# Designing a minibinder against S-adenosylmethionine decarboxylase proenzyme

This site on the S-adenosylmethionine decarboxylase proenzyme from Betaproteobacteria posed a mixed chemical problem. Its largely helical surface combined tryptophan, leucine, isoleucine and alanine side chains with polar and acidic ones, so a binder had to cover nonpolar surface without leaving hydrogen-bonding groups stranded. All structures and effects described here were computed, and none was checked by experiment.

Target sequence: MKREVLPNRVPDSVPGPVSSAAAADNTLEHRPTGTHVLADLGGIAAEKLCSCEWLDTLLRSAAQAANARVLHSHFHGFGDGQGVTGVVLLAESHISIHTWPECGFAAADIFMCGDAQPELALAIVMEALQPASHSVQSIYRSPPGRLP

Starting binder, 93 residues: SARKVRALLQVFIQGGQFDEAATTVERALARAGPEFDPILEAMVELYQEEGMTEYADTVRAFLRGESDLTDREIREKLARMFRRDARRARRAQ

A model of the two together, with the target as the first chain:
């Protein structure tokens, strides 16, 4: 006859007490919080840093995959073979990019709120741009101090 | 995840980066586990949107059991199709 592994005995590992956090208030209280991912991406082939249309597609696709809602985008090119500056407006957030093809450099800025996934958006951007080096910081954004 | 793979493929296809698309398909399907069929389904949707009828038909036939291909063989076939198109794009330049 089969028996439950742990009928009424303590599990072998240290079982935590039953968390009452799951029984906490189910009423969602909206807070203006999010995660801001800052990425310095180096050693990128210059041709990947010059096209407004392609970078627009990249950032919009990254945002959509990350479960963010795209509202609008604008990309400005500084000339043939020159850099691009661009922004994608999201519901309550954004993605921006600034490129320097002459240095193989892109500065990406991904701010996302709610259940959006900024790390997934960055992963998509990095896989498309194929940087040889990177520096990434994630910063939690919230109201300073306690609100009255 | 199927969302990540779809986004990368869309970017690479629209940019004419077919070697990168091939690599994306190979890696994604080789490591997909339970996401294997969801990734193929997302690929059909993308291929239809991009007008890539041969690719969409290939994946649909596999998903319907209308081909004798294994999971490895469909992965390899899609990658070969992308690499063929990479060569075509280079010759057209």
């Amino acid at each position: 006859m089969k028996r439950e592994v742990l009928p009424n005995r303590v599990p072998d590992s240290v079982p935590g007490p039953v968390s009452s956090a799951a029984a906490a208030d189910n009423t969602l209280e909206h807070r203006p919080t999010g995660t801001h991912v800052l990425a310095d991406l180096g050693g990128i082939a210059a041709e990947k840093l010059c096209s407004c249309e392609w970078l627009d597609t990249l950032l919009r696709s990254a945002a959509q995959a990350a479960n963010a809602r795209v509202l609008h985008s604008h990309f400005h090119g500084f000339g043939d073979g020159q850099g691009v500056t661009g922004v994608v407006l999201l519901a309550e957030s954004h993605i921006s990019i600034h490129t320097w093809p002459e240095c193989g450099f892109a500065a990406a800025d991904i701010f996302m709120c709610g259940d959006a996934q900024p790390e997934l958006a960055l992963a998509i951007v990095m896989e498309a741009l194929q940087p040889a080096s990177h520096s990434v910081q994630s910063i939690y954004r919230s109201p300073p101090g306690r609100l009255p | 995840s199927a969302r990540k793979v779809r986004a990368l493929l869309q970017v690479f296809i629209q940019g004419g980066q077919f070697d990168e698309a091939a690599t994306t398909v190979e890696r994604a399907l080789a490591r997909a586990g339970p996401e294997f069929d969801p990734i193929l389904e997302a690929m059909v949707e993308l291929y239809q949107e991009e007008g890539m009828t041969e690719y969409a038909d290939t994946v649909r036939a596999f998903l319907r059991g209308e081909s004798d291909l294994t999971d490895r063989e469909i992965r390899e076939k899609l990658a070969r199709m992308f690499r063929r198109d990479a060569r075509r794009a280079r010759r057209a330049q």

The starting binder engaged the target through its first helix and the following loop. Each step mutated the parent sequence, meaning the best binder up to that point, and was compared with it.

## Step 1: R3K/K4R/L8H/F12L

Binder Arg3 touched target Ala65 and hydrogen-bonded to its backbone and to Gln117. Binder Lys4 lay against target Leu120 and Ile124 and formed a salt bridge with Glu127. Binder Leu8 contacted target Ile124 and Glu127, and binder Phe12 rested on target Ala128. Mutating all four was predicted to be strongly deleterious. No reliable pose emerged, and no single mutation could be blamed.

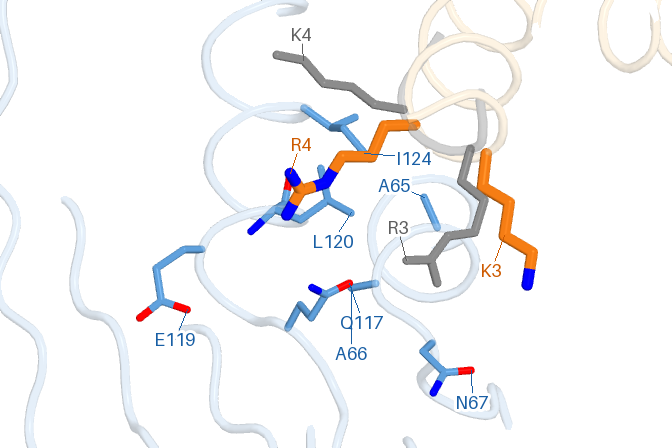
K4R and R3K near target Ala65, Gln117, Leu120 and Ile124, with the variant overlaid on the parent's pose (old side chains gray, new ones orange, target residues blue). In every panel, a dashed line is a polar contact in that particular model; the description keeps to bonds found in a majority of the models.

## Step 2: K4R/L8I

Binder Lys4 and Leu8 both contacted target Ile124 and Glu127. With arginine and isoleucine in their places, predicted affinity decreased sharply, and the binder could not be placed with confidence. Charge and hydrophobicity were conserved, which suggested that shape mattered at one or both positions.

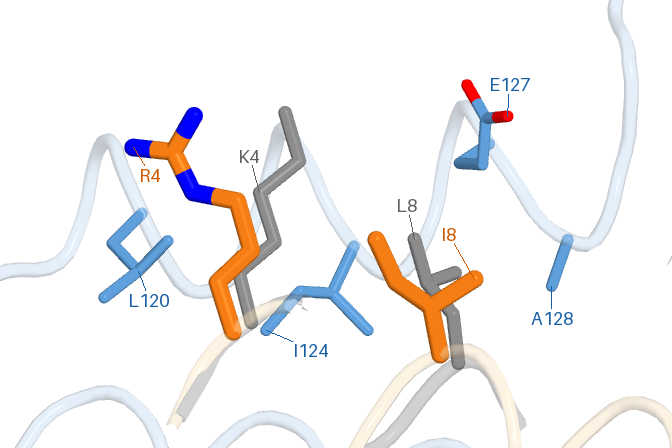
K4R and L8I beside target Leu120, Ile124, Glu127 and Ala128.

## Step 3: R3Q/Q14N

Binder Arg3 hydrogen-bonded to target Ala65 and Gln117, while binder Gln14 packed against and hydrogen-bonded to target Thr57. The double mutant was predicted to bind more weakly. In a shifted pose, Gln3 only grazed target Ala65, and Asn14 kept the hydrogen bond but lost the packing. Either shorter side chain may have lacked the necessary reach.

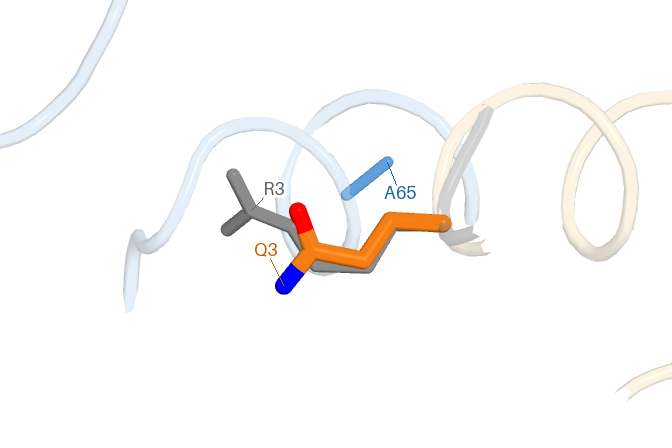
R3Q near target Ala65, with the parent overlaid on the new pose.

## Step 4: F12A

Binder Phe12 rested on target Ala128. Trimming it to alanine was predicted to diminish binding. Ala12 made no persistent contact, the pose moved, and binder Val11 lost target Thr57, although binder Arg27 gained a salt bridge with target Glu127. The ring's bulk probably helped seat the helix.

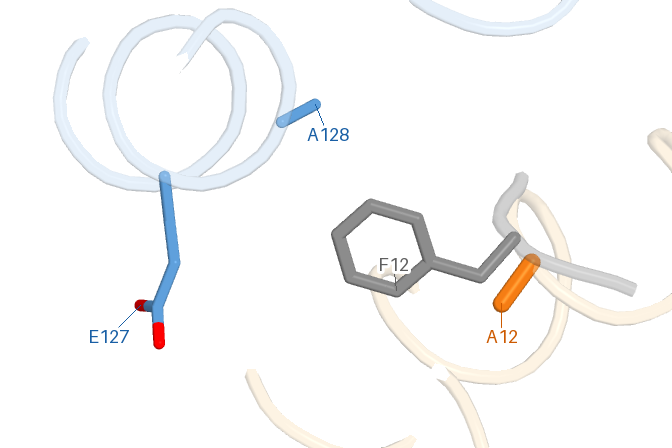
F12A next to target Glu127 and Ala128.

## Step 5: L8T/V11L

Binder Leu8 touched target Ile124 and Glu127. Binder Val11 nestled against target Trp54, Thr57 and Leu58, with a backbone hydrogen bond to Trp54. The pair of mutations was predicted to be highly deleterious and left no dependable pose. Threonine, being smaller and more polar, may have covered target Ile124 poorly, but its effect could not be separated from that of V11L.

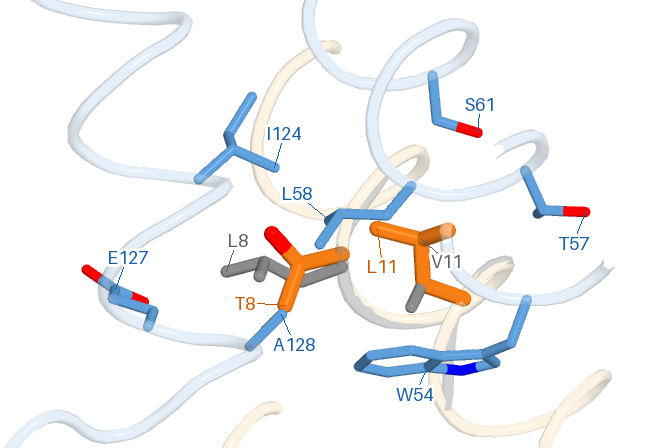
V11L and L8T near target Trp54, Thr57, Leu58, Ile124 and Glu127, with the variant overlaid on the parent's pose.

## Step 6: K4I

Binder Lys4 lay across target Leu120 and Ile124 and paired with Glu127. Predicted affinity decreased with isoleucine here, and the pose became uncertain. The charge was gone, but shape offered another explanation, since a β-branched side chain places its bulk close to the helix backbone.

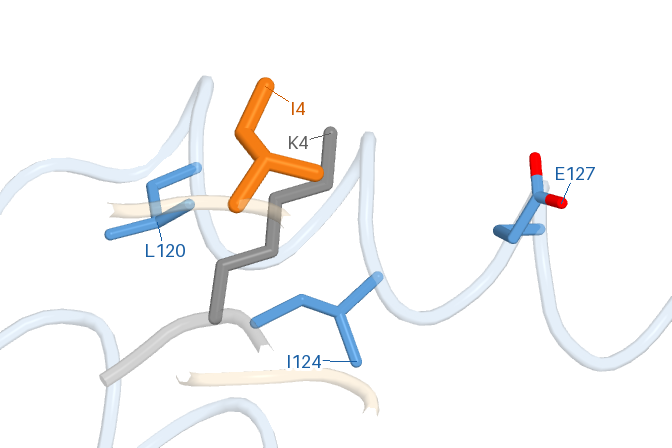
K4I beside target Leu120, Ile124 and Glu127.

## Step 7: Q17I

Gln17, in the loop after the binder's first helix, hydrogen-bonded to target Trp54. The isoleucine variant was predicted to bind more weakly and had no trustworthy pose. Its side chain could not form hydrogen bonds, so this end of the interface may have lost an anchor.

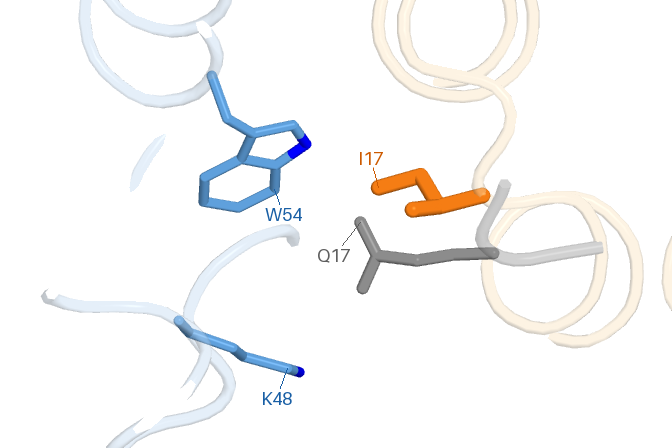
Q17I near target Lys48 and Trp54.

## Step 8: V11F

Binder Val11 sat against target Trp54, Thr57 and Leu58. Phenylalanine was predicted to boost binding, and V11F entered the parent sequence. The ring packed against the same residues, probably covering this largely nonpolar patch more fully, although the backbone hydrogen bond disappeared.

The pose also shifted. Binder Arg3 traded packing on target Ala65 for Leu120, binder Lys4 reached target Ala123, and binder Arg27 hydrogen-bonded to target Gln130. Binder Ala7 and Gln10 lost their contacts with target Ser61.

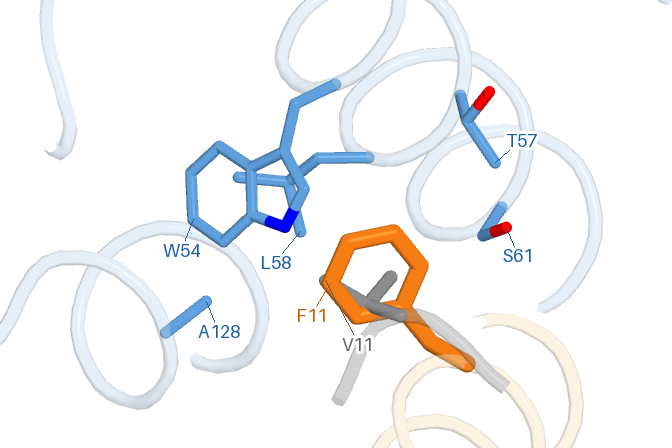
V11F among target Trp54, Thr57, Leu58, Ser61 and Ala128.

## Step 9: F12Y/G15M

Binder Phe12 contacted target Ala128, whereas binder Gly15 had no stable partner. Predicted affinity increased greatly, and both mutations were carried forward. Met15 packed against target Glu53, Trp54 and Thr57, while Tyr12 only brushed target Glu127 and Ala128. Methionine plausibly filled space that glycine had left empty and favored the helix, though neither mutation was tried alone.

As the pose adjusted, binder Lys4 gained packing on target Ile124, and the backbone of binder Ala7 hydrogen-bonded to target Ser61. Binder Lys4 and Gln17 stopped packing on target Glu127 and Trp54, respectively, but kept their polar links. Binder Arg27 lost its bond to target Gln130.

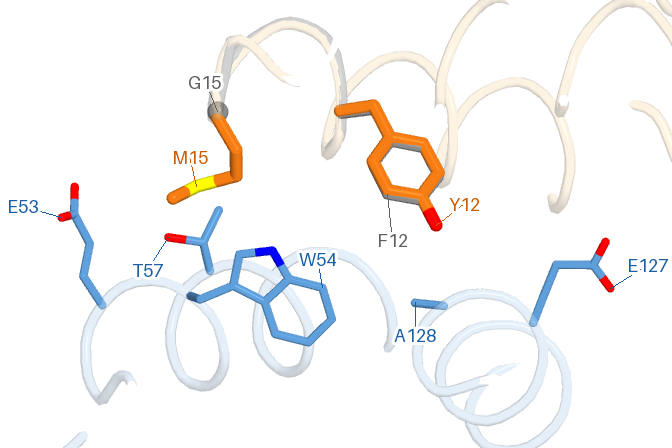
G15M and F12Y with target Glu53, Trp54, Thr57, Glu127 and Ala128, with the parent overlaid on the new pose.

## Step 10: G16E/S67T

Binder Gly16 and Ser67 lay in loops and made no lasting contact with the target. Mutating them was predicted to be neutral, so the parent sequence stayed. Neither new side chain engaged the target, which probably explained the indifference.

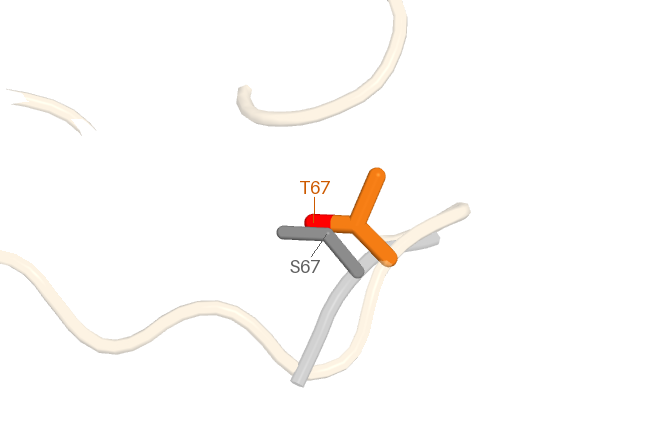
S67T, with no target residue close enough to be drawn.

## Step 11: Q17Y

Binder Gln17 still hydrogen-bonded to target Trp54. Tyrosine was predicted to diminish binding severely, and no reliable pose remained. Together with Q17I, this suggested that glutamine's flexible amide suited the spot better than a bulky, more hydrophobic group.

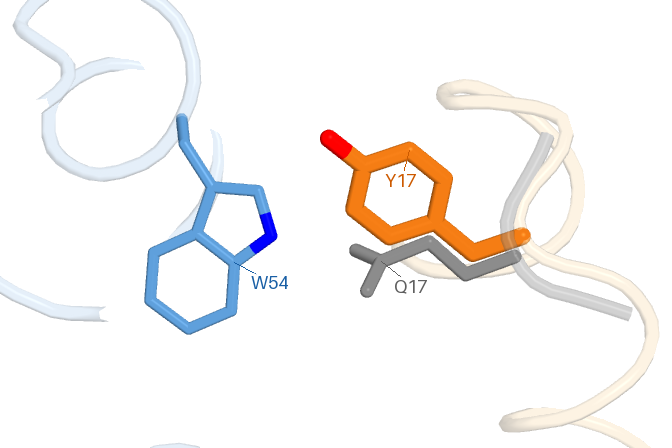
Q17Y beside target Trp54.

## Step 12: K77H

Lys77, in the binder's fifth helix, had no steady target contact. Predicted affinity was essentially unchanged with histidine, which was not retained. His77 likewise stayed clear of the target and presumably had little to influence.

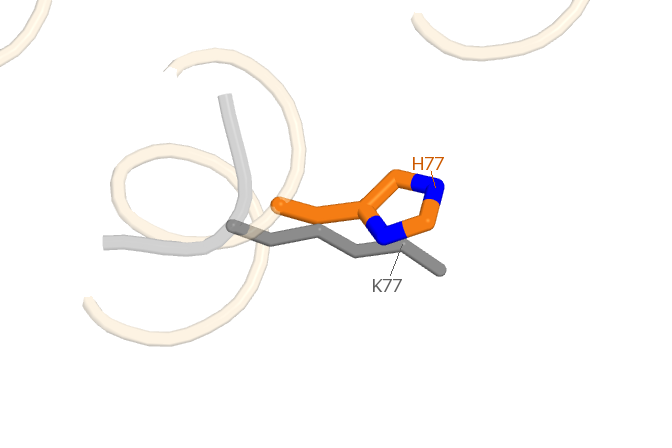
K77H, with no target residue within drawing range.

## Step 13: K4L

Binder Lys4 now packed against target Leu120, Ala123 and Ile124 and kept its salt bridge to Glu127. Leucine was predicted to be neutral and was not adopted at this step. It contacted only target Leu120 and Ala123. Binder Ala7 also lost its bond to target Ser61, and binder Leu8 lost target Ile124.

The salt bridge therefore seemed dispensable in this parent, perhaps offset by nonpolar packing. Leucine suits helices better than isoleucine does, but K4I had been tried in a different parent.

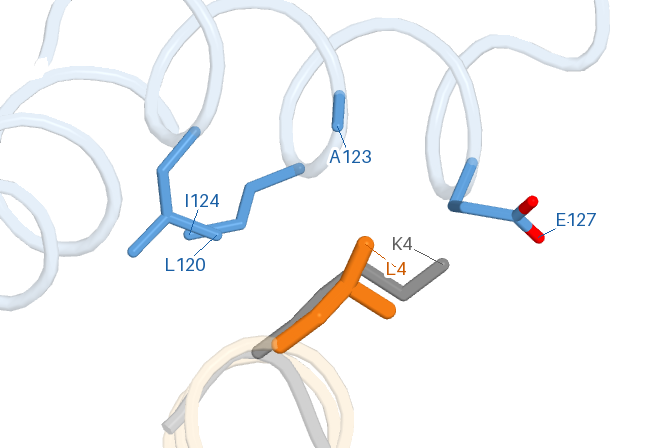
K4L beside target Leu120, Ala123, Ile124 and Glu127.

## Step 14: R3V/Q17R/R31M/F62Y

Binder Arg3 hydrogen-bonded to target Ala65 and Gln117 and leaned on Leu120, while binder Gln17 bonded to target Trp54. Binder Arg31 had no regular target contact, and binder Phe62 touched the target's own Arg3. This variant was predicted to bind far more weakly and could not be placed confidently. Disturbing the hydrogen bonds at both ends of the first helix was a plausible cause, though no mutation was isolated.

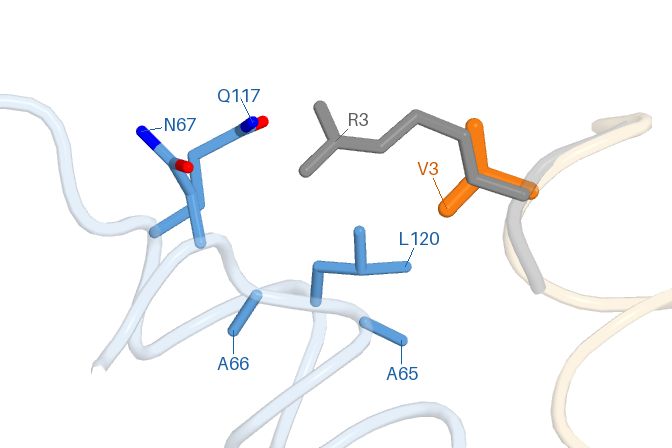
R3V near target Ala65, Ala66, Asn67, Gln117 and Leu120.

## Step 15: K4L/A7G/Q14R/S67T

Binder Lys4 contacted target Leu120, Ala123, Ile124 and Glu127. Binder Ala7 touched target Ile124 and bonded to Ser61 through its backbone. Binder Gln14 only skimmed target Thr57, and binder Ser67 had no steady partner. The combination was predicted to be beneficial and became the parent sequence.

Leu4 packed on target Leu120, Arg14 packed on target Thr57, and Gly7 lightly touched target Ser61, Ala65 and Ile124. Thr67 remained uninvolved. Binder Gln10 regained its bond to target Ser61 and binder Phe11 reached target Ala128, while binder Leu8 lost target Ile124. K4L alone and S67T with G16E had been predicted to be neutral, so the gain may have come from glycine letting the helix settle, from arginine's reach, or from the combination.

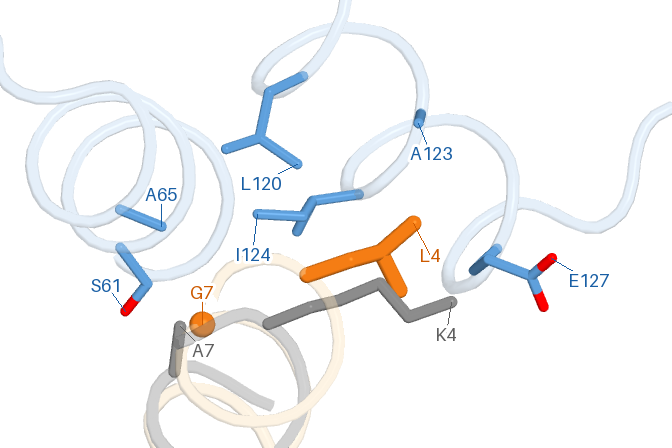
K4L and A7G near target Ser61, Ala65, Leu120, Ala123, Ile124 and Glu127.

## The resulting design

The best design carried K4L/A7G/V11F/F12Y/Q14R/G15M/S67T. It had a confidently modelled interface and was predicted to bind much more tightly than the starting binder.

Final sequence: SARLVRGLLQFYIRMGQFDEAATTVERALARAGPEFDPILEAMVELYQEEGMTEYADTVRAFLRGETDLTDREIREKLARMFRRDARRARRAQ

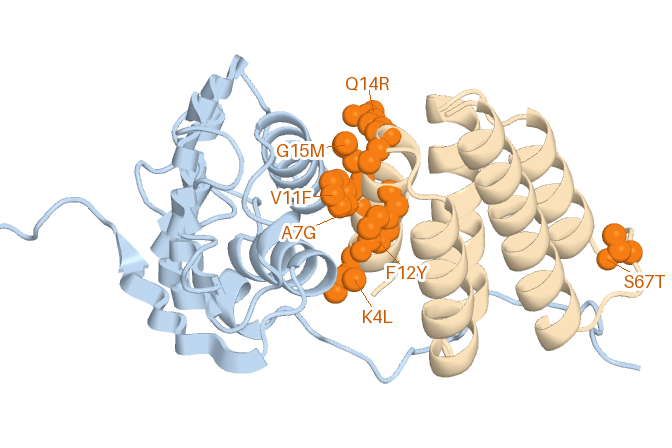
The final complex, with the target pale blue, the binder pale orange and side chains that differ from the start shown as orange spheres.

## What the predictions favored at this site

The predictions favored large nonpolar side chains around target Trp54, Thr57 and Leu58. Phenylalanine at binder position 11 was the only gain traced to a single mutation, and Met15 extended the coverage to target Glu53. Polar groups flanked this core: binder Arg3 bonded to target Ala65 and Gln117, binder Gln10 to target Ser61 and Gln64, and binder Gln17 to target Trp54.

Elsewhere on the binder, the preferred designs had lysine or leucine at position 4, a small residue at 7, leucine at 8 against target Glu127 and Ala128, an aromatic ring at 12 and a long polar side chain at 14. The predictions argued against replacing Gln17, trimming position 12 to alanine and placing isoleucine at 4. Replacing Arg3 or Leu8 also looked unfavorable, though only in combinations. Mutations confined to residues without target contacts brought no predicted benefit.